# Nanobody substitutions against dissimilatory sulfite reductase subunit gamma

The nanobody covers a mostly helical surface on the gamma subunit of dissimilatory-type sulfite reductase, where charged, polar and hydrophobic side chains lie close together. All structures and binding effects described here are computed, and none has been tested by experiment.

Target sequence: MATRTIAGKTVQVNDEGFMTNAAEWTREMAPELAQGEGIAELTPAHWKVIDFCRESASNLDGKSPTLRQITTGTGISTKELFALFPKGPAKKVAKISGLGKPEGCV

Starting nanobody: QLQLVESGGGLVQAGGSLRLSCTASGSTLAMGWFRQGPGKEREFVAYIFVKTGTTYYADSVKGRFTISRDNAKNTLYLQMNSLKSEDTAVYYCAAVYFSNGDISMVWGKGTRVTVSS

Residues are numbered sequentially along each chain, not by an antibody scheme. Every substitution is in the binder, and each mutant is compared with the working design, the best sequence up to that point.

## F49N+Y56Q

Is F49N+Y56Q tolerated without loss of affinity?

Result: No, predicted affinity falls sharply, and the starting design stays. Binder F49 rests against target D51, F52 and E55, while binder Y56 lies against target W47, K48 and D51, hydrogen-bonding to D51 and the W47 backbone. With smaller amides replacing both rings, the nanobody cannot be placed reliably. Lost packing is a plausible cause, but neither substitution can be blamed alone.

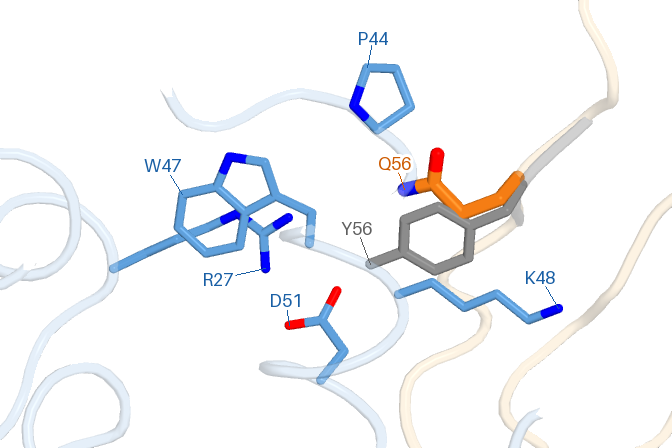
Y56Q near target W47, K48 and D51, with the old side chain gray, the new one orange and target residues blue. The close-ups each come from a single predicted structure, whose polar contacts are dashed; only those that persist from model to model count as bonds in the text.

## Y47L+F49W

What is the net effect of Y47L+F49W on binding?

Result: A predicted net loss, so the pair is dropped. Binder L47 still touches target K48 but lacks the tyrosine's hydrogen bond to the target G73 backbone. W49 keeps the partners of the ring it replaces. The backbones of binder V50 and T52 gain bonds to target E55, while binder M105 leaves target T72.

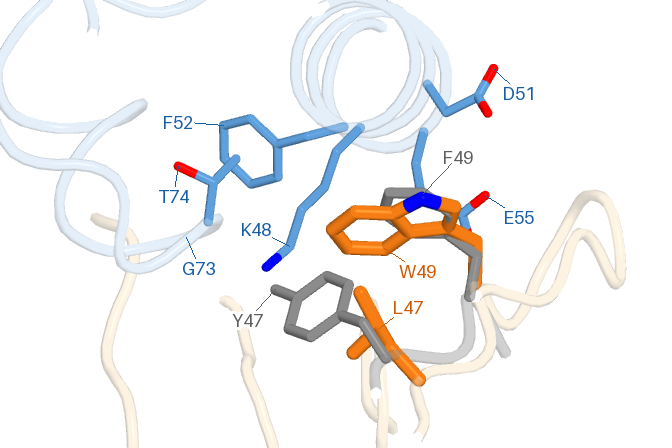
Y47L+F49W beside target K48, D51, F52, E55 and G73.

## Y47S+F98Q

Could Y47S+F98Q weaken the interaction?

Result: Yes, it is expected to weaken it greatly and is not kept. In the working design, Y47 meets target K48 and G73, and F98, in the CDR3 loop, leans on target N59. The mutant has no dependable pose, perhaps because it gives up aromatic surface at both sites.

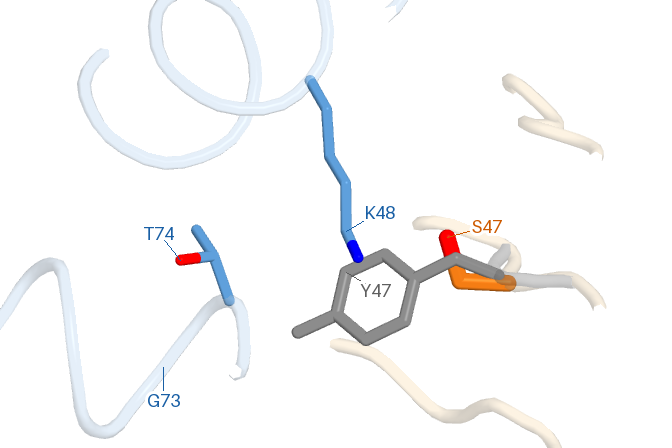
Y47S beside target K48, G73 and T74.

## F49W

Is F49W alone tolerated without loss of affinity?

Result: No, modelled affinity drops, and phenylalanine stays. The mutant's placement is uncertain, so its contacts cannot be read. The larger indole may fit poorly where this CDR2 residue meets target D51, F52 and E55.

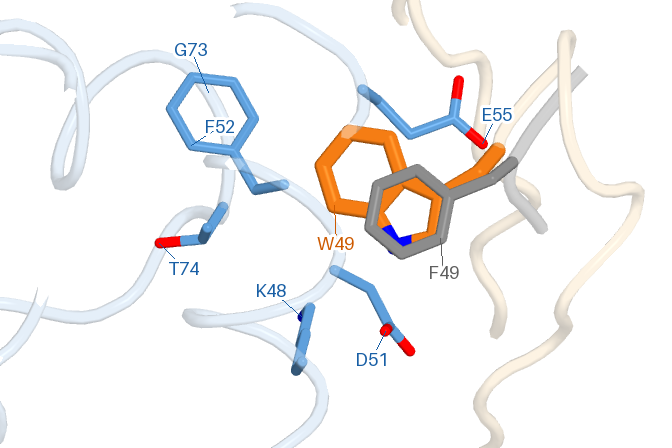
F49W facing target D51, F52 and E55.

## D102Y

What does D102Y do to binding overall?

Result: It brings a computed loss and is set aside. Binder D102, in CDR3, forms a salt bridge with target R68 and a hydrogen bond with target Q69. The uncharged tyrosine finds no lasting partner, and binder M105 loses touch with target T72.

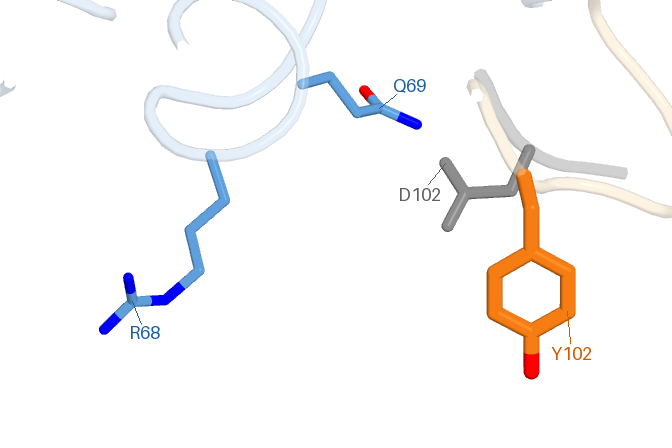
D102Y near target R68 and Q69.

## T52S

Could T52S weaken the interaction?

Result: Unlikely; predicted binding stays similar, and the working design is unchanged. Binder T52, in CDR2, only grazes target E55, whereas serine hydrogen-bonds to it through both backbone and side chain. Binder M105 loses its contact with target T72, which may offset that gain.

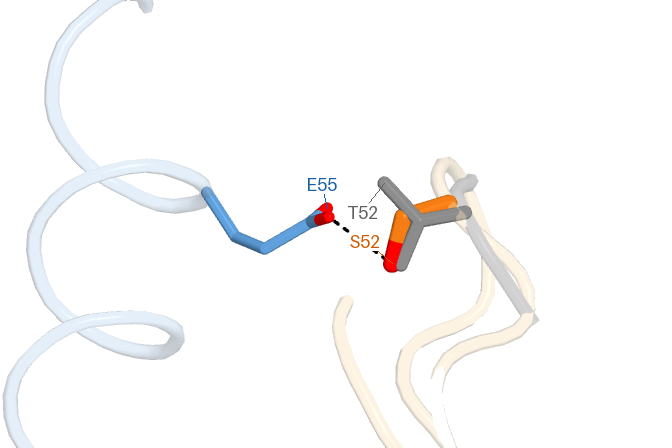
T52S beside target E55.

## I103Q

Can the binder take I103Q without losing affinity?

Result: No, a large loss is predicted, so isoleucine stays. Binder I103 sits against target F52 and Q69, and the glutamine mutant settles into no trustworthy pose. Burying a polar amide against the target's phenyl ring probably costs hydration without adequate return.

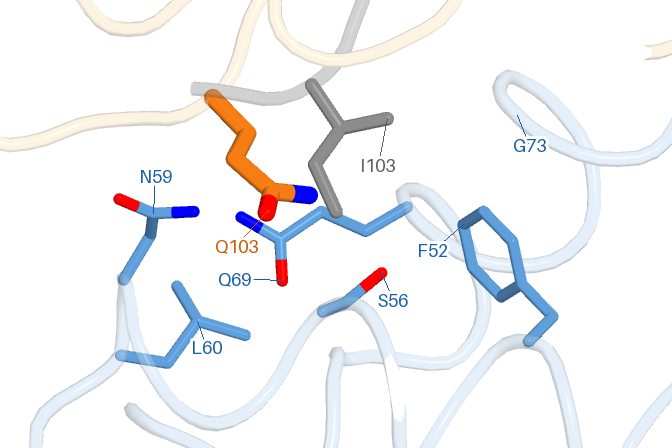
I103Q among target F52, S56, L60 and Q69.

## F98H

What is the net effect of F98H?

Result: A loss in modelled binding, and it is not carried forward. Binder H98 retains the packing against target N59, adds a hydrogen bond to it and reaches target S56. These contacts do not explain the decline, though histidine's greater polarity may contribute.

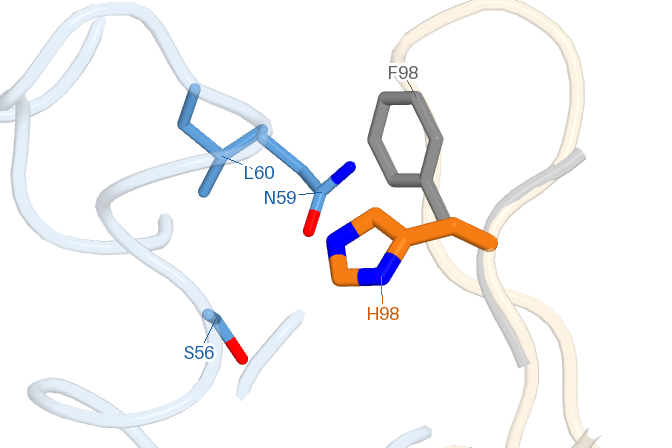
F98H near target S56, N59 and L60.

## I103D+M105S

Might I103D+M105S loosen the interaction?

Result: Yes, computed binding is far weaker, and both are dropped. Binder I103 normally covers target F52 and Q69, with M105 against target T72, but the mutant cannot be positioned with confidence. A charge beside F52 is a likely problem, although the shorter side chain at 105 may also matter.

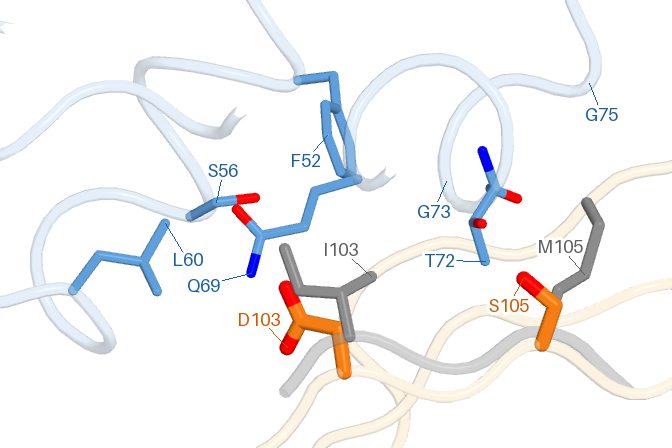
I103D+M105S near target F52, Q69 and T72.

## F98N

Is F98N tolerated without loss of affinity?

Result: No, affinity is predicted to fall, and F98 remains. The asparagine touches target N59 and hydrogen-bonds to its backbone. As with histidine, an added polar bond seems a poor exchange for a hydrophobic ring.

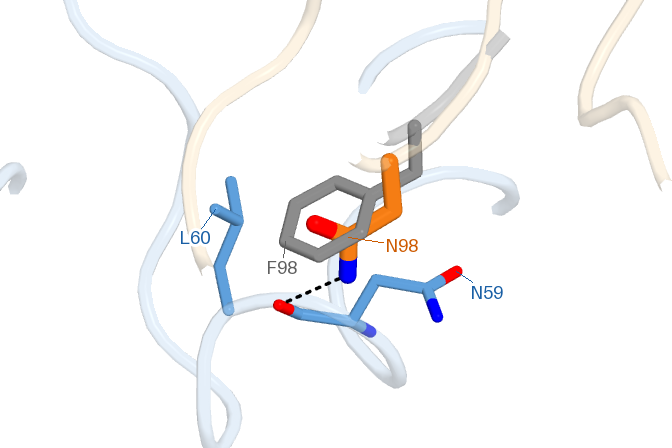
F98N beside target N59 and L60.

## D102T

On balance, how does D102T affect binding?

Result: A net loss is expected, so aspartate stays. Threonine preserves the hydrogen bond to target Q69 but cannot form the salt bridge with target R68. This suggests that the negative charge itself matters.

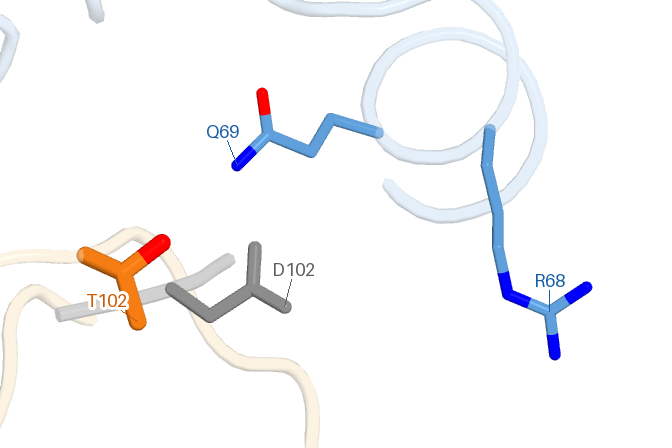
D102T facing target R68 and Q69.

## M105Q

Could M105Q weaken the interaction?

Result: Unlikely; it is predicted to strengthen it, and it enters the working design. Glutamine lies against target T72 as methionine does, and binder K51 gains a hydrogen bond to the target E55 backbone. An amide of similar length may suit the polar surroundings of T72, though the benefit could be indirect.

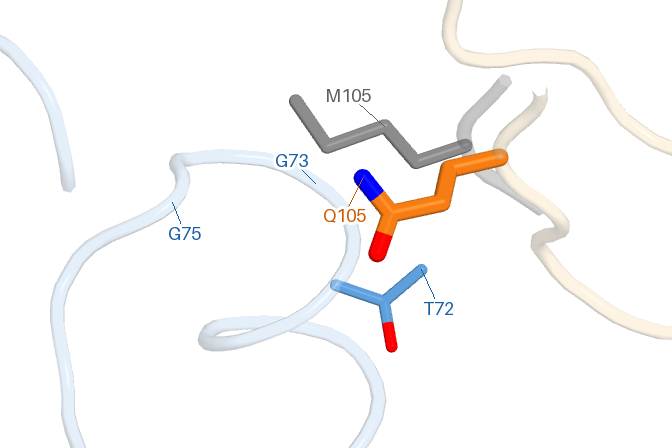
M105Q near target T72, G73 and G75.

## D102P

Does affinity hold up with D102P?

Result: No, it falls steeply in the model, and the substitution is discarded. No reliable complex emerges. Proline cannot reproduce aspartate's bonds to target R68 and Q69, and its constrained backbone may also distort CDR3.

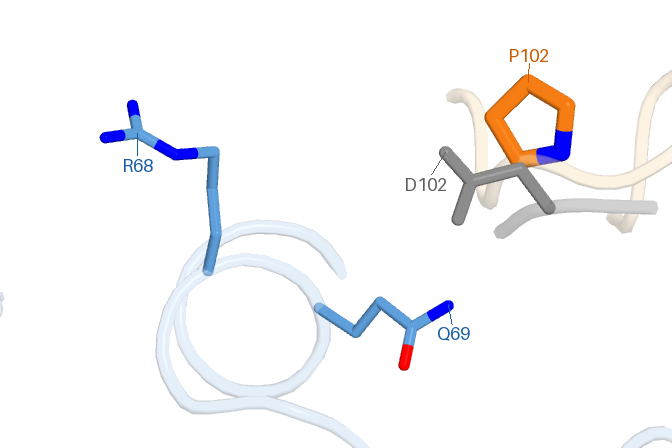
D102P near target R68 and Q69.

## T52S

What is the net effect of T52S on the current working design?

Result: A predicted gain in binding, and it is carried forward. Where threonine scarcely reaches target E55, serine makes a backbone hydrogen bond to it. The same substitution is neutral alongside binder M105, so its value may depend on the surrounding sequence.

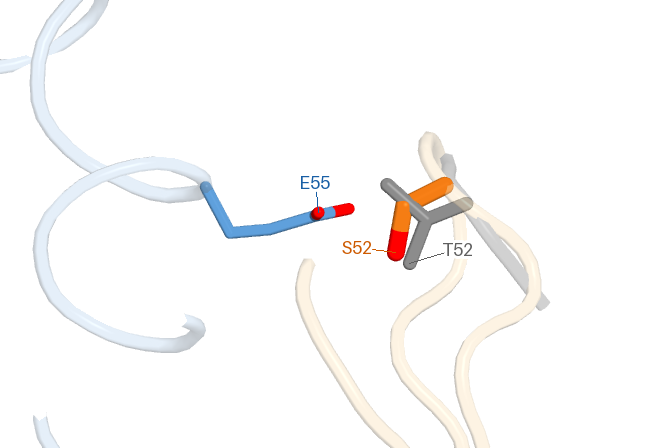
T52S next to target E55.

## D102Y

Could D102Y weaken the interaction in this background?

Result: Yes, modelled binding is much weaker, and D102 stays. Tyrosine again gives up the bonds to target R68 and Q69 with no stable replacement. New packing of binder L29 on target S56 and binder F98 on target L60 apparently cannot compensate.

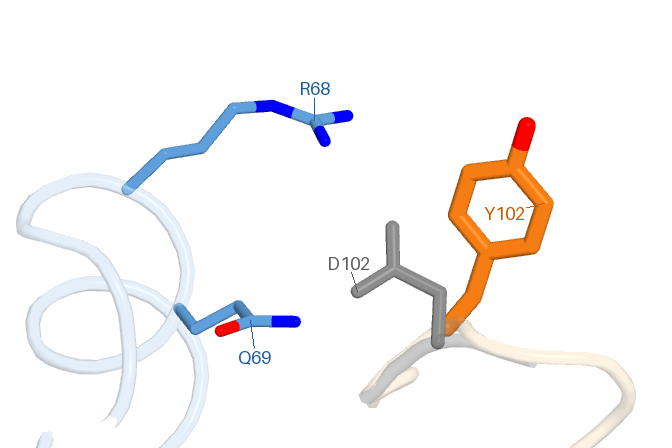
D102Y beside target R68 and Q69.

## V50T+S104K

Is V50T+S104K tolerated without loss of affinity?

Result: Yes, predicted affinity even improves, and both join the working design. Binder position 50 keeps its backbone bond to target E55, and position 104 only brushes target T72 before and after. Binder L29 gains contact with target S56. The local contacts offer no clear explanation, and neither substitution can take sole credit.

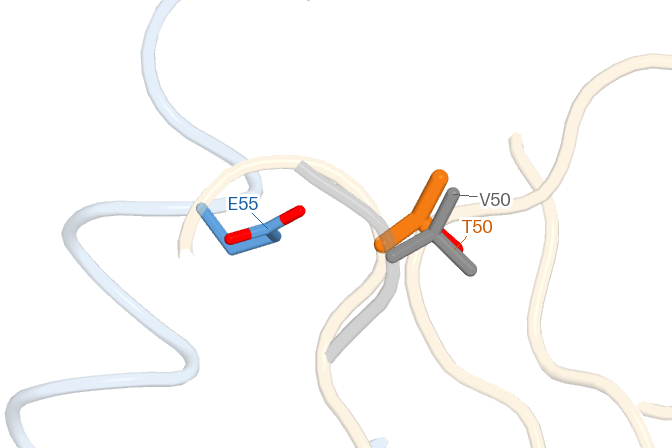
V50T beside target E55.

## F49L

What is the net effect of F49L on binding?

Result: A computed gain, so leucine is kept. It meets target D51, F52 and E55, as phenylalanine does. Binder Y47 gains packing against target G73 and T74, and binder Y56 against target D51, while binder T50 and K51 give up contacts with E55. A smaller hydrophobic side chain may let the neighbouring tyrosines settle closer, consistent with the loss predicted for bulky tryptophan.

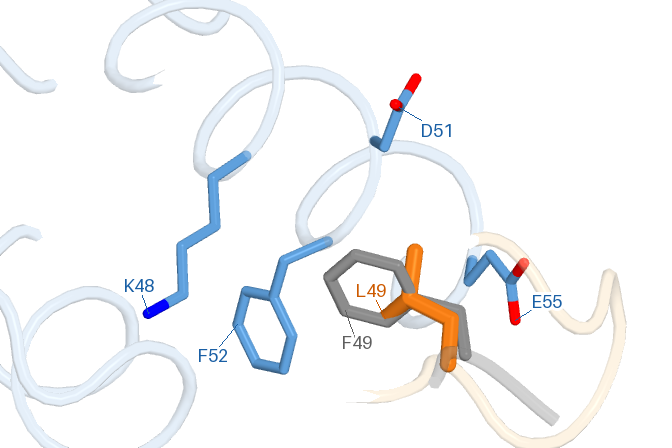
F49L facing target K48, D51, F52 and E55.

## Y56H

Could Y56H weaken the interaction?

Result: Unlikely; binding is expected to stay similar, and tyrosine is retained. Histidine keeps the packing on target W47 and K48 and the hydrogen bond to D51, but loses the W47 backbone bond and the D51 packing. Binder Y47 also stops packing against target G73. In possible compensation, binder T50 and K51 regain contacts with target E55, and K51 hydrogen-bonds to target S58.

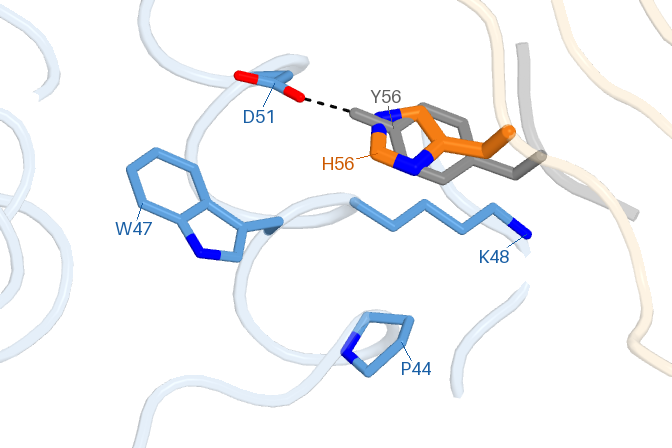
Y56H near target P44, W47, K48 and D51.

## Which design comes out best?

The best design carries F49L+V50T+T52S+S104K+M105Q. It is predicted to bind far better than the start, with a confidently modelled interface.

Final nanobody: QLQLVESGGGLVQAGGSLRLSCTASGSTLAMGWFRQGPGKEREFVAYILTKSGTTYYADSVKGRFTISRDNAKNTLYLQMNSLKSEDTAVYYCAAVYFSNGDIKQVWGKGTRVTVSS

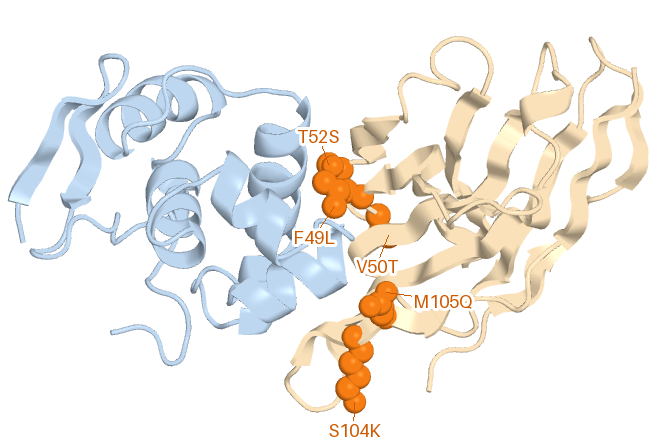
The final complex, with the target pale blue, the binder pale orange and side chains that differ from the start as orange spheres.

## What does this target want from a binder?

The predictions favor hydrophobic cover for target F52, supplied by binder L49, V96 and I103. Leucine suits position 49 better than phenylalanine or tryptophan. Around this centre, they favor a hydrophobic ring at binder 98 against target N59, and aspartate at binder 102 for target R68 and Q69.

Binder Y47 and Y56 combine packing on target K48 with hydrogen bonds to the target backbone. Histidine does about as well at 56, while position 47 is never changed alone. Serine is preferred at binder 52 beside target E55, at least when glutamine occupies binder 105 against target T72.

The models argue against extra bulk at 49, polar replacements at 98 or 103, and removing the charge at 102. An added hydrogen bond does not by itself mean stronger predicted binding, especially when it comes at the cost of hydrophobic surface.